Scientist: The target is a DUF4258 domain-containing protein.

Target sequence: MDVILTDHARFEIQRRGIEEADIVAVINRPQQRIPSLKGRTILQSKYFDKTEGKEMLLRIIGKESPKQFIVITAYKTSKVEKYWVKEAKK

Starting nanobody, numbered sequentially: QVQLVESGGGLVQAGGSLRLSCAASRSISIVVIMGWYRQAPGKQRELVADIFTLGNTRYADSVKGRFTIARDNAKNTAYLQMNSLKPEDTAVYYCNALVYSRITRKLWGQGTQVTVSS

Here is the predicted structure of the unmutated complex.
Amino acid sequence: MDVILTDHARFEIQRRGIEEADIVAVINRPQQRIPSLKGRTILQSKYFDKTEGKEMLLRIIGKESPKQFIVITAYKTSKVEKYWVKEAKK
Amino acid sequence: QVQLVESGGGLVQAGGSLRLSCAASRSISIVVIMGWYRQAPGKQRELVADIFTLGNTRYADSVKGRFTIARDNAKNTAYLQMNSLKPEDTAVYYCNALVYSRITRKLWGQGTQVTVSS
């Protein structure tokens, strides 16, 4: 699946210290895929953040099509329980 | 033209251990995911284990608790420690890597035979 970053997304991930490799990793094998408003999709995975010294959630918001994912924005958060879907279904 | 260099494998008795290694060429830009798939005769290739740059791991249910995957990002190398081997683990094990520079590409190793005798 091709990963396309908009200029906004690229600027935001650089400012937030998020590596493109980590974005690509989550998009290719997200722990959770959540439909969102405006035809968007949220791809997210838990990970241990070495800088913050704790478990965090990397969330990627974008538009998914059969052959590509267009990244609108991405961020990491310590509020894992706020966003984590407790049932790993569909 | 980039290849994965696999090592390890061979013949071992049930209950034994083996360690597989897979190194990506130093010319590969970013190795996003590394792991192993296996294929036994007459069966489809299946995921055994993989590991992300973020350190997250995934294991097939049939190997959980027996196999451990680790990676050394500086060397672009992954290791699969296989303990408590069973005859059911007999298969060709293929290293797989997802790499990224401008686009994502999947790389496959040539495969190594693991044979577990009873």

Every structure and binding outcome here comes from computation, not measurement.

Suppose someone swaps in p.Ile30Leu + p.Ile103Thr. The binder's Ile30, in CDR1, rests against target Ala21, while Ile103, in CDR3, has no lasting contact. Is that an upgrade for binding?

Colleague: Yes, a predicted upgrade, and it becomes the parent sequence, the best design so far. Leu30 reaches target Glu20 as well as Ala21, Thr103 meets Asp2, and binder Tyr100 adds packing and a backbone hydrogen bond with Val3. The broader contact may explain the gain, but neither swap can be credited alone.

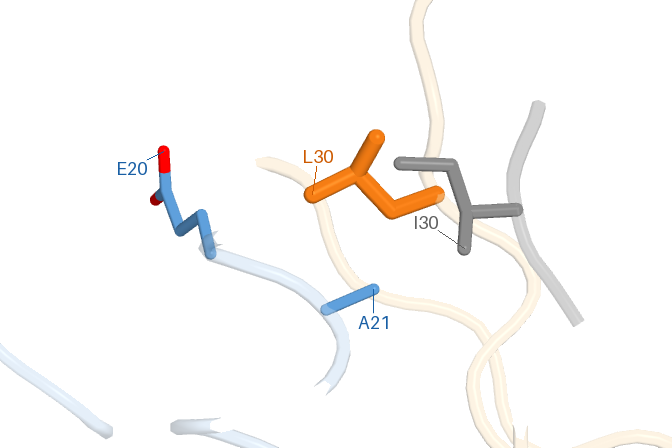
The p.Ile30Leu swap beside target Glu20 and Ala21, with the old side chain gray, the new one orange and target residues blue. Throughout, dashed lines are the polar contacts of just the one model drawn; some don't hold up in repeat predictions, and the text doesn't count them.

Scientist: Binder Leu54, in CDR2, lies against target Asp22 and Tyr47. Is p.Leu54Ile harmful or helpful to the complex?

Colleague: Harmful, by prediction, so Leu54 stays. No reliable binding arrangement emerges. Isoleucine branches closer to the backbone, which may be awkward in this version of the loop.

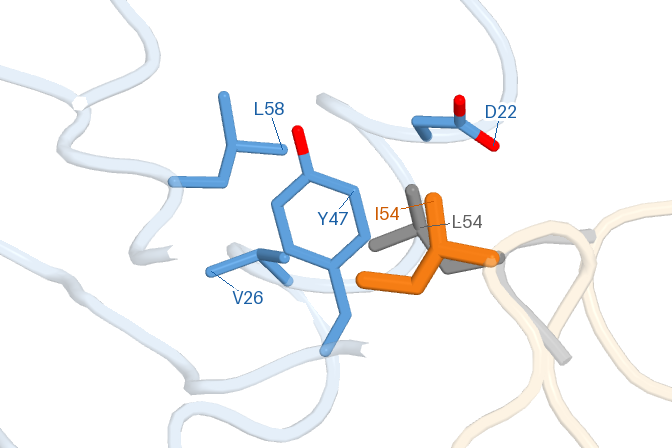
The p.Leu54Ile swap with target Asp22, Val26, Tyr47 and Leu58.

Scientist: Binder Tyr100, in CDR3, touches target Val3, Glu20 and Val24 and hydrogen-bonds to the Val3 backbone. What's the verdict on p.Tyr100Phe?

Colleague: Indifferent: no real change in predicted binding, and tyrosine stays. Phenylalanine loses the hydrogen bond and Glu20 but sits against Val3, Leu5 and Val24. That hydrophobic patch seems to need the ring more than the hydroxyl.

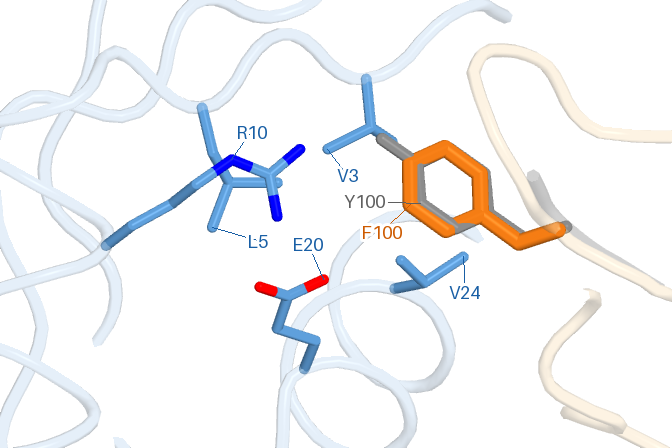
The p.Tyr100Phe swap with target Val3, Leu5, Glu20 and Val24.

Scientist: Binder Asn56, in CDR2, hydrogen-bonds to the backbone of target Lys46. Will p.Asn56Asp let the binder engage more strongly?

Colleague: No, it is expected to engage less strongly and is dropped. Its placement on the target is uncertain. Aspartate keeps the shape but adds charge and cannot donate a hydrogen bond, so the amide may be what matters.

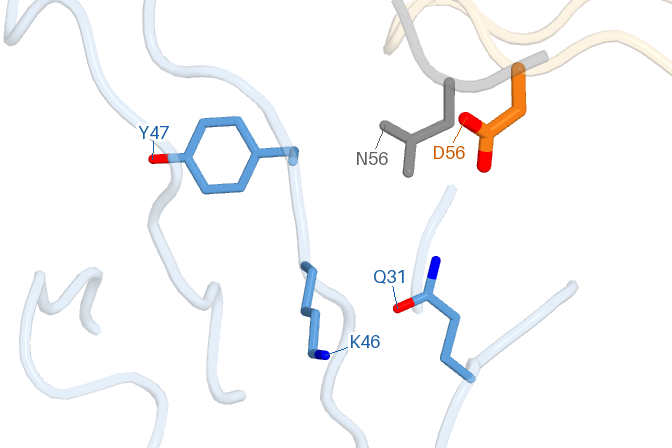
The p.Asn56Asp swap with target Gln31, Lys46 and Tyr47.

Scientist: Binder Leu30 covers target Glu20 and Ala21. Where does p.Leu30Asp land relative to the parent sequence?

Colleague: Below it in predicted binding, so leucine remains. There is no trustworthy pose to inspect, but replacing a nonpolar contact with a negative charge beside Glu20 plausibly brings repulsion.

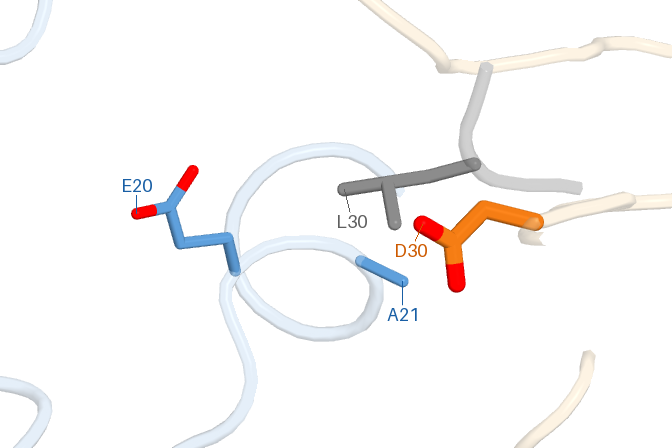
The p.Leu30Asp swap beside target Glu20 and Ala21.

Scientist: Binder Arg58, in CDR2, leans on target Arg29 despite their like charges. Is p.Arg58Tyr a stronger binder than the parent sequence, or a weaker one?

Colleague: A weaker one, as modelled, with no dependable pose, so Arg58 stays. Removing a like-charge pair sounds attractive, but arginines can stack, and binder Asp50 already offsets Arg29 with a salt bridge. That may make the pair less costly than it looks.

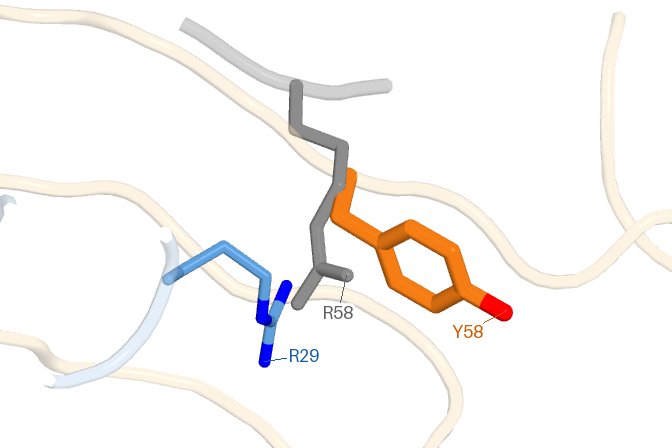
The p.Arg58Tyr swap beside target Arg29.

Scientist: Suppose binder Leu54, against target Asp22 and Tyr47, gets p.Leu54His. Would that be an upgrade?

Colleague: No, a large predicted downgrade, and it is discarded. The complex has no convincing arrangement. A rigid, polar ring may fit poorly where leucine sits.

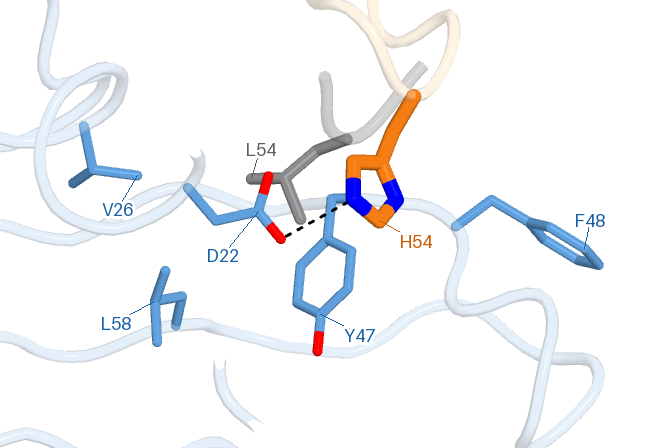
The p.Leu54His swap with target Asp22, Val26, Tyr47 and Phe48.

Scientist: Is p.Leu30Met harmful or helpful, given binder Leu30's contacts with target Glu20 and Ala21?

Colleague: Neither; the prediction is roughly neutral, and Leu30 is retained. Methionine covers both residues, though binder Thr53 loses touch with Ala21. Another nonpolar chain of similar size apparently does the same job.

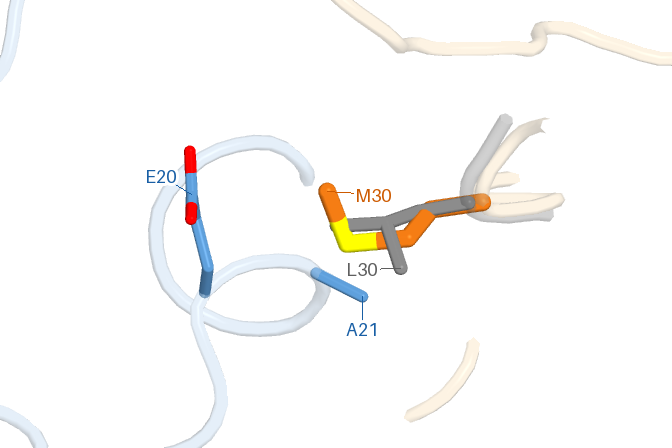
The p.Leu30Met swap beside target Glu20 and Ala21.

Scientist: What's the verdict on p.Leu54Arg, replacing the binder leucine that touches target Asp22 and Tyr47?

Colleague: Indifferent: predicted binding hardly changes, so the parent sequence stands. The binder shifts, however, and Arg54 forms a salt bridge with target Glu19. Binder Phe52 trades Arg29 for Asp22, Val32 trades Val24 for Ala21, Ile33 gains Arg29, and Leu30 loses Ala21. Gains and losses seem to cancel, without arginine filling leucine's site.

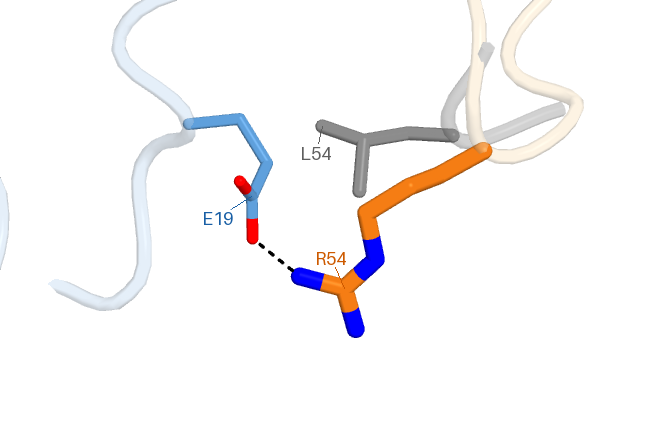
The p.Leu54Arg swap near target Glu19, with the old binder laid onto the new pose.

Scientist: Binder Val32, in CDR1, touches Val24 and Ala25 on a target helix. Will p.Val32Pro let it engage more strongly?

Colleague: Yes, far more strongly in the prediction, and this becomes the parent sequence. Pro32 keeps both contacts and adds Ala21, while neighbouring binder Ile33 now reaches Ala25 and Asn28. Proline's compact ring probably suits this helix face of small nonpolar side chains, and its restricted backbone may hold the loop in place.

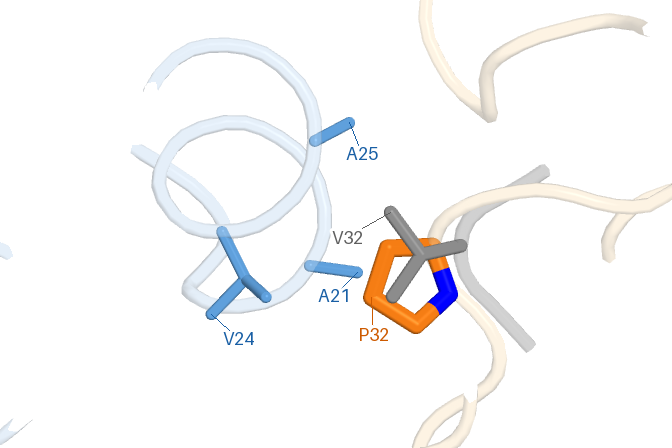
The p.Val32Pro swap against target Ala21, Val24 and Ala25.

Scientist: Where does p.Asn56Leu land, replacing the binder asparagine that hydrogen-bonds to target Lys46's backbone?

Colleague: Below the parent sequence, by prediction, so Asn56 stays. Leucine touches target Gln31 but cannot make that bond, and binder Ile33 loses Asn28. As with aspartate, the missing amide is the likely cost.

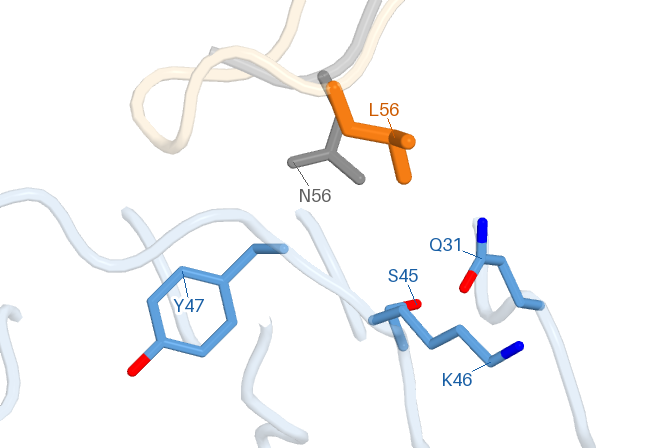
The p.Asn56Leu swap with target Gln31, Ser45, Lys46 and Tyr47.

Scientist: Binder Phe52, in CDR2, lies over target Ala25 and Arg29. Does p.Phe52Gln make a stronger binder or a weaker one?

Colleague: Neither; it is predicted to bind equivalently, and Phe52 is kept. Glutamine still touches Ala25 and hydrogen-bonds to the Arg29 backbone, while binder Ile33 loses Asn28. The new bond may compensate for the lost ring.

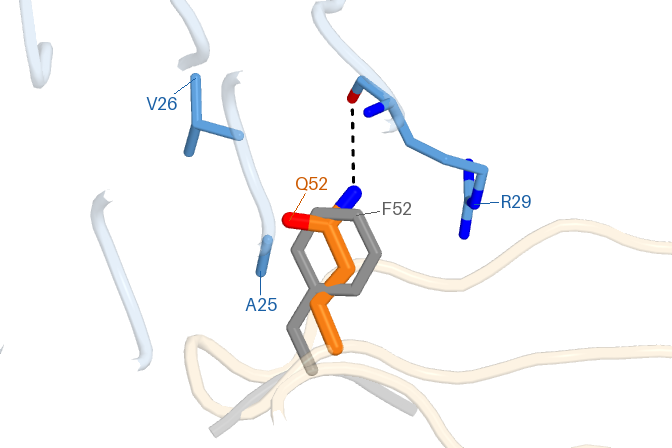
The p.Phe52Gln swap with target Ala25, Val26 and Arg29.

Scientist: Binder Thr53, in CDR2, touches target Ala21 and hydrogen-bonds to Asp22. Would p.Thr53Ser be an upgrade?

Colleague: Yes, a computed upgrade, and it joins the parent sequence. Serine keeps the bond to Asp22 and adds one to that residue's backbone. Shedding the methyl group may let the hydroxyl settle closer to the helix.

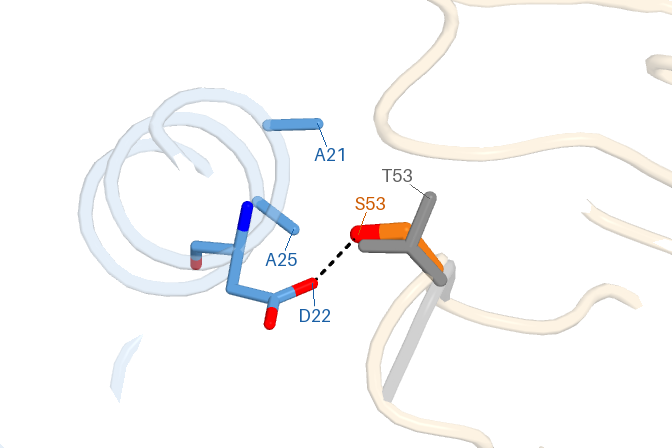
The p.Thr53Ser swap with target Ala21, Asp22 and Ala25.

Scientist: Binder Leu54 still touches target Asp22 and Tyr47, and its backbone now hydrogen-bonds to Asp22. Is p.Leu54Ile harmful or helpful in this parent sequence?

Colleague: Helpful, the prediction says, and it is carried forward. Ile54 keeps those contacts, and binder Ser53 gains a hydrogen bond to the Ala21 backbone. The same swap hurts in round two, before Pro32 and Ser53 arrive. They may seat the loop so that isoleucine fits, though their separate roles are unknown.

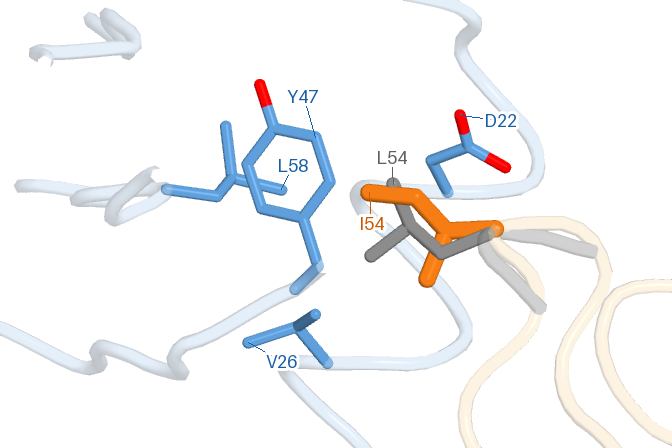
The p.Leu54Ile swap with target Asp22, Val26, Tyr47 and Leu58.

Scientist: Binder Thr104, in CDR3, hydrogen-bonds to the backbone of target Met1. What's the verdict on p.Thr104Leu?

Colleague: Unfavorable: weaker predicted binding, so threonine stays. Leucine gives up that bond and lies against target Val24, while binder Tyr100 loses its packing on Val3, Glu20 and Val24. The larger side chain seems to displace its neighbour, so one new hydrophobic contact costs others.

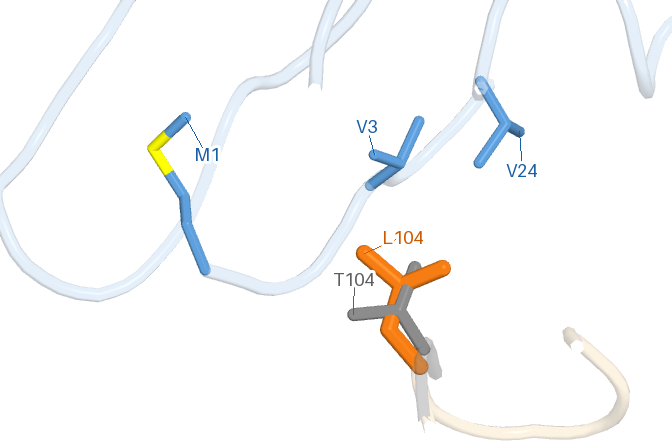
The p.Thr104Leu swap with target Met1, Val3 and Val24.

Scientist: Binder Tyr100 contacts target Val3, Glu20 and Val24, with a hydrogen bond to Val3's backbone. Will p.Tyr100His engage more strongly?

Colleague: No, about as strongly, as modelled, and Tyr100 remains. Histidine keeps the packing on Val3 and Val24 but loses Glu20 and the bond. Binder Thr104 trades its Met1 bond for one from its own backbone to Asp2. Again, a ring across the two valines appears sufficient.

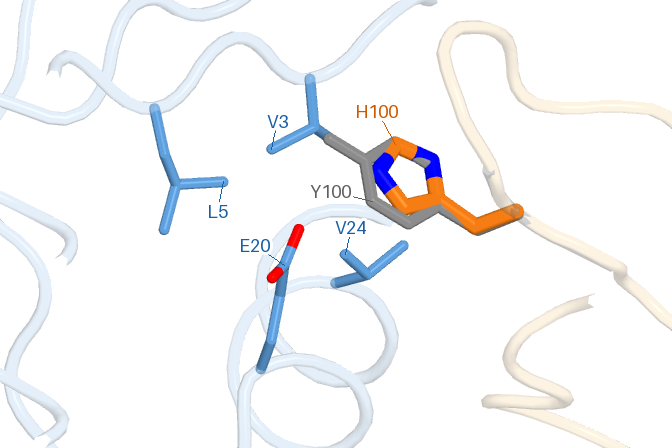
The p.Tyr100His swap with target Val3, Leu5, Glu20 and Val24.

Scientist: Binder Pro32 sits on target Ala21, Val24 and Ala25, and Phe52 on Ala25 and Arg29. Where does p.Pro32Leu + p.Phe52Leu land?

Colleague: Far below the parent sequence in predicted binding, so neither is kept. Both leucines retain the old contacts, Leu52 adds Val26, and binder Asn56 reaches Arg29 and Gln31. But binder Leu30 loses Glu20, and Ile33 loses Ala25 and Asn28. That suggests a less snug CDR1 without proline, although the blame cannot be divided between the swaps.

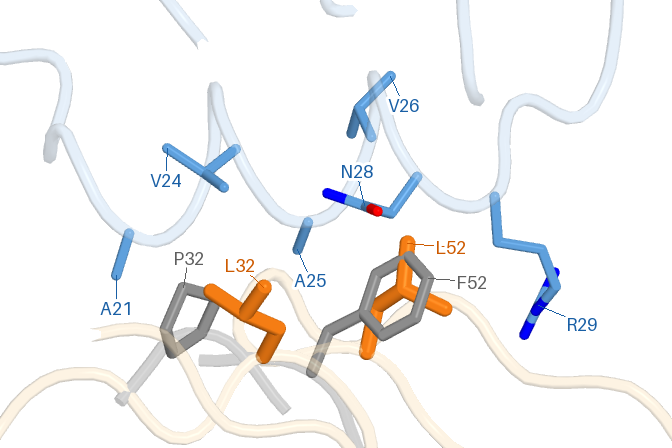
The p.Pro32Leu + p.Phe52Leu swaps with target Ala21, Val24, Ala25, Val26, Asn28 and Arg29.

Scientist: Binder Thr103 rests against target Asp2. Is p.Thr103Val a stronger binder or a weaker one?

Colleague: Neither; predicted binding is equivalent, and Thr103 stays. Valine has nearly the same shape and also touches Asp2, so the hydroxyl seems dispensable.

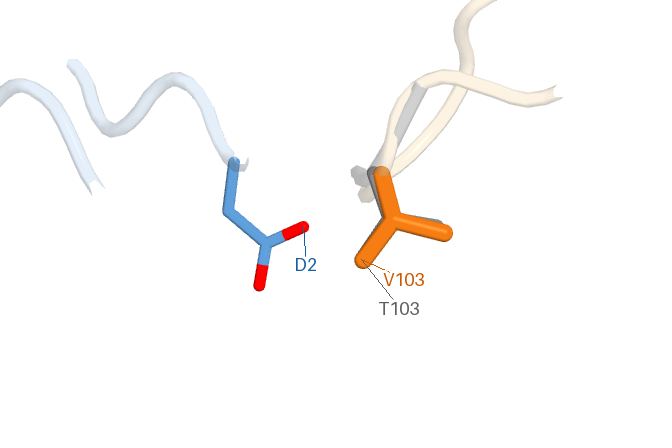
The p.Thr103Val swap beside target Asp2.

Scientist: Which design is best overall?

Colleague: The one carrying p.Ile30Leu + p.Val32Pro + p.Thr53Ser + p.Leu54Ile + p.Ile103Thr. It is predicted to bind far better than the start, with a confidently modelled interface.

Its sequence: QVQLVESGGGLVQAGGSLRLSCAASRSISLVPIMGWYRQAPGKQRELVADIFSIGNTRYADSVKGRFTIARDNAKNTAYLQMNSLKPEDTAVYYCNALVYSRTTRKLWGQGTQVTVSS

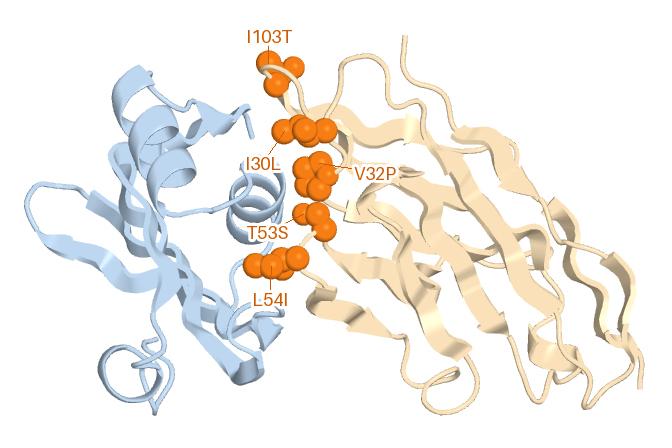
The whole final complex, with the target pale blue, the binder pale orange and side chains that differ from the start as orange spheres.

Scientist: What does this target want from a binder?

Colleague: The predictions favor close nonpolar packing on the target's helix face at Ala21, Val24 and Ala25, with proline at binder position 32, leucine or methionine at 30, and Ile33 alongside. In CDR2 they favor serine at 53 to hydrogen-bond with target Asp22, isoleucine at 54 against Tyr47 once Pro32 and Ser53 are present, and asparagine at 56 for the Lys46 backbone. Position 52 accepts phenylalanine or glutamine. Binder Asp50 pairs with target Arg29 and Leu98 touches Asn28, though neither is tested by a swap.

In CDR3 they favor an aromatic ring at 100 across target Val3 and Val24, threonine or valine at 103, and threonine at 104 for the Met1 backbone. They disfavor aspartate at binder positions 30 and 56, histidine at 54, tyrosine at 58, leucine in place of the hydrogen-bonding residues at 56 and 104, and leucines at 32 and 52 together.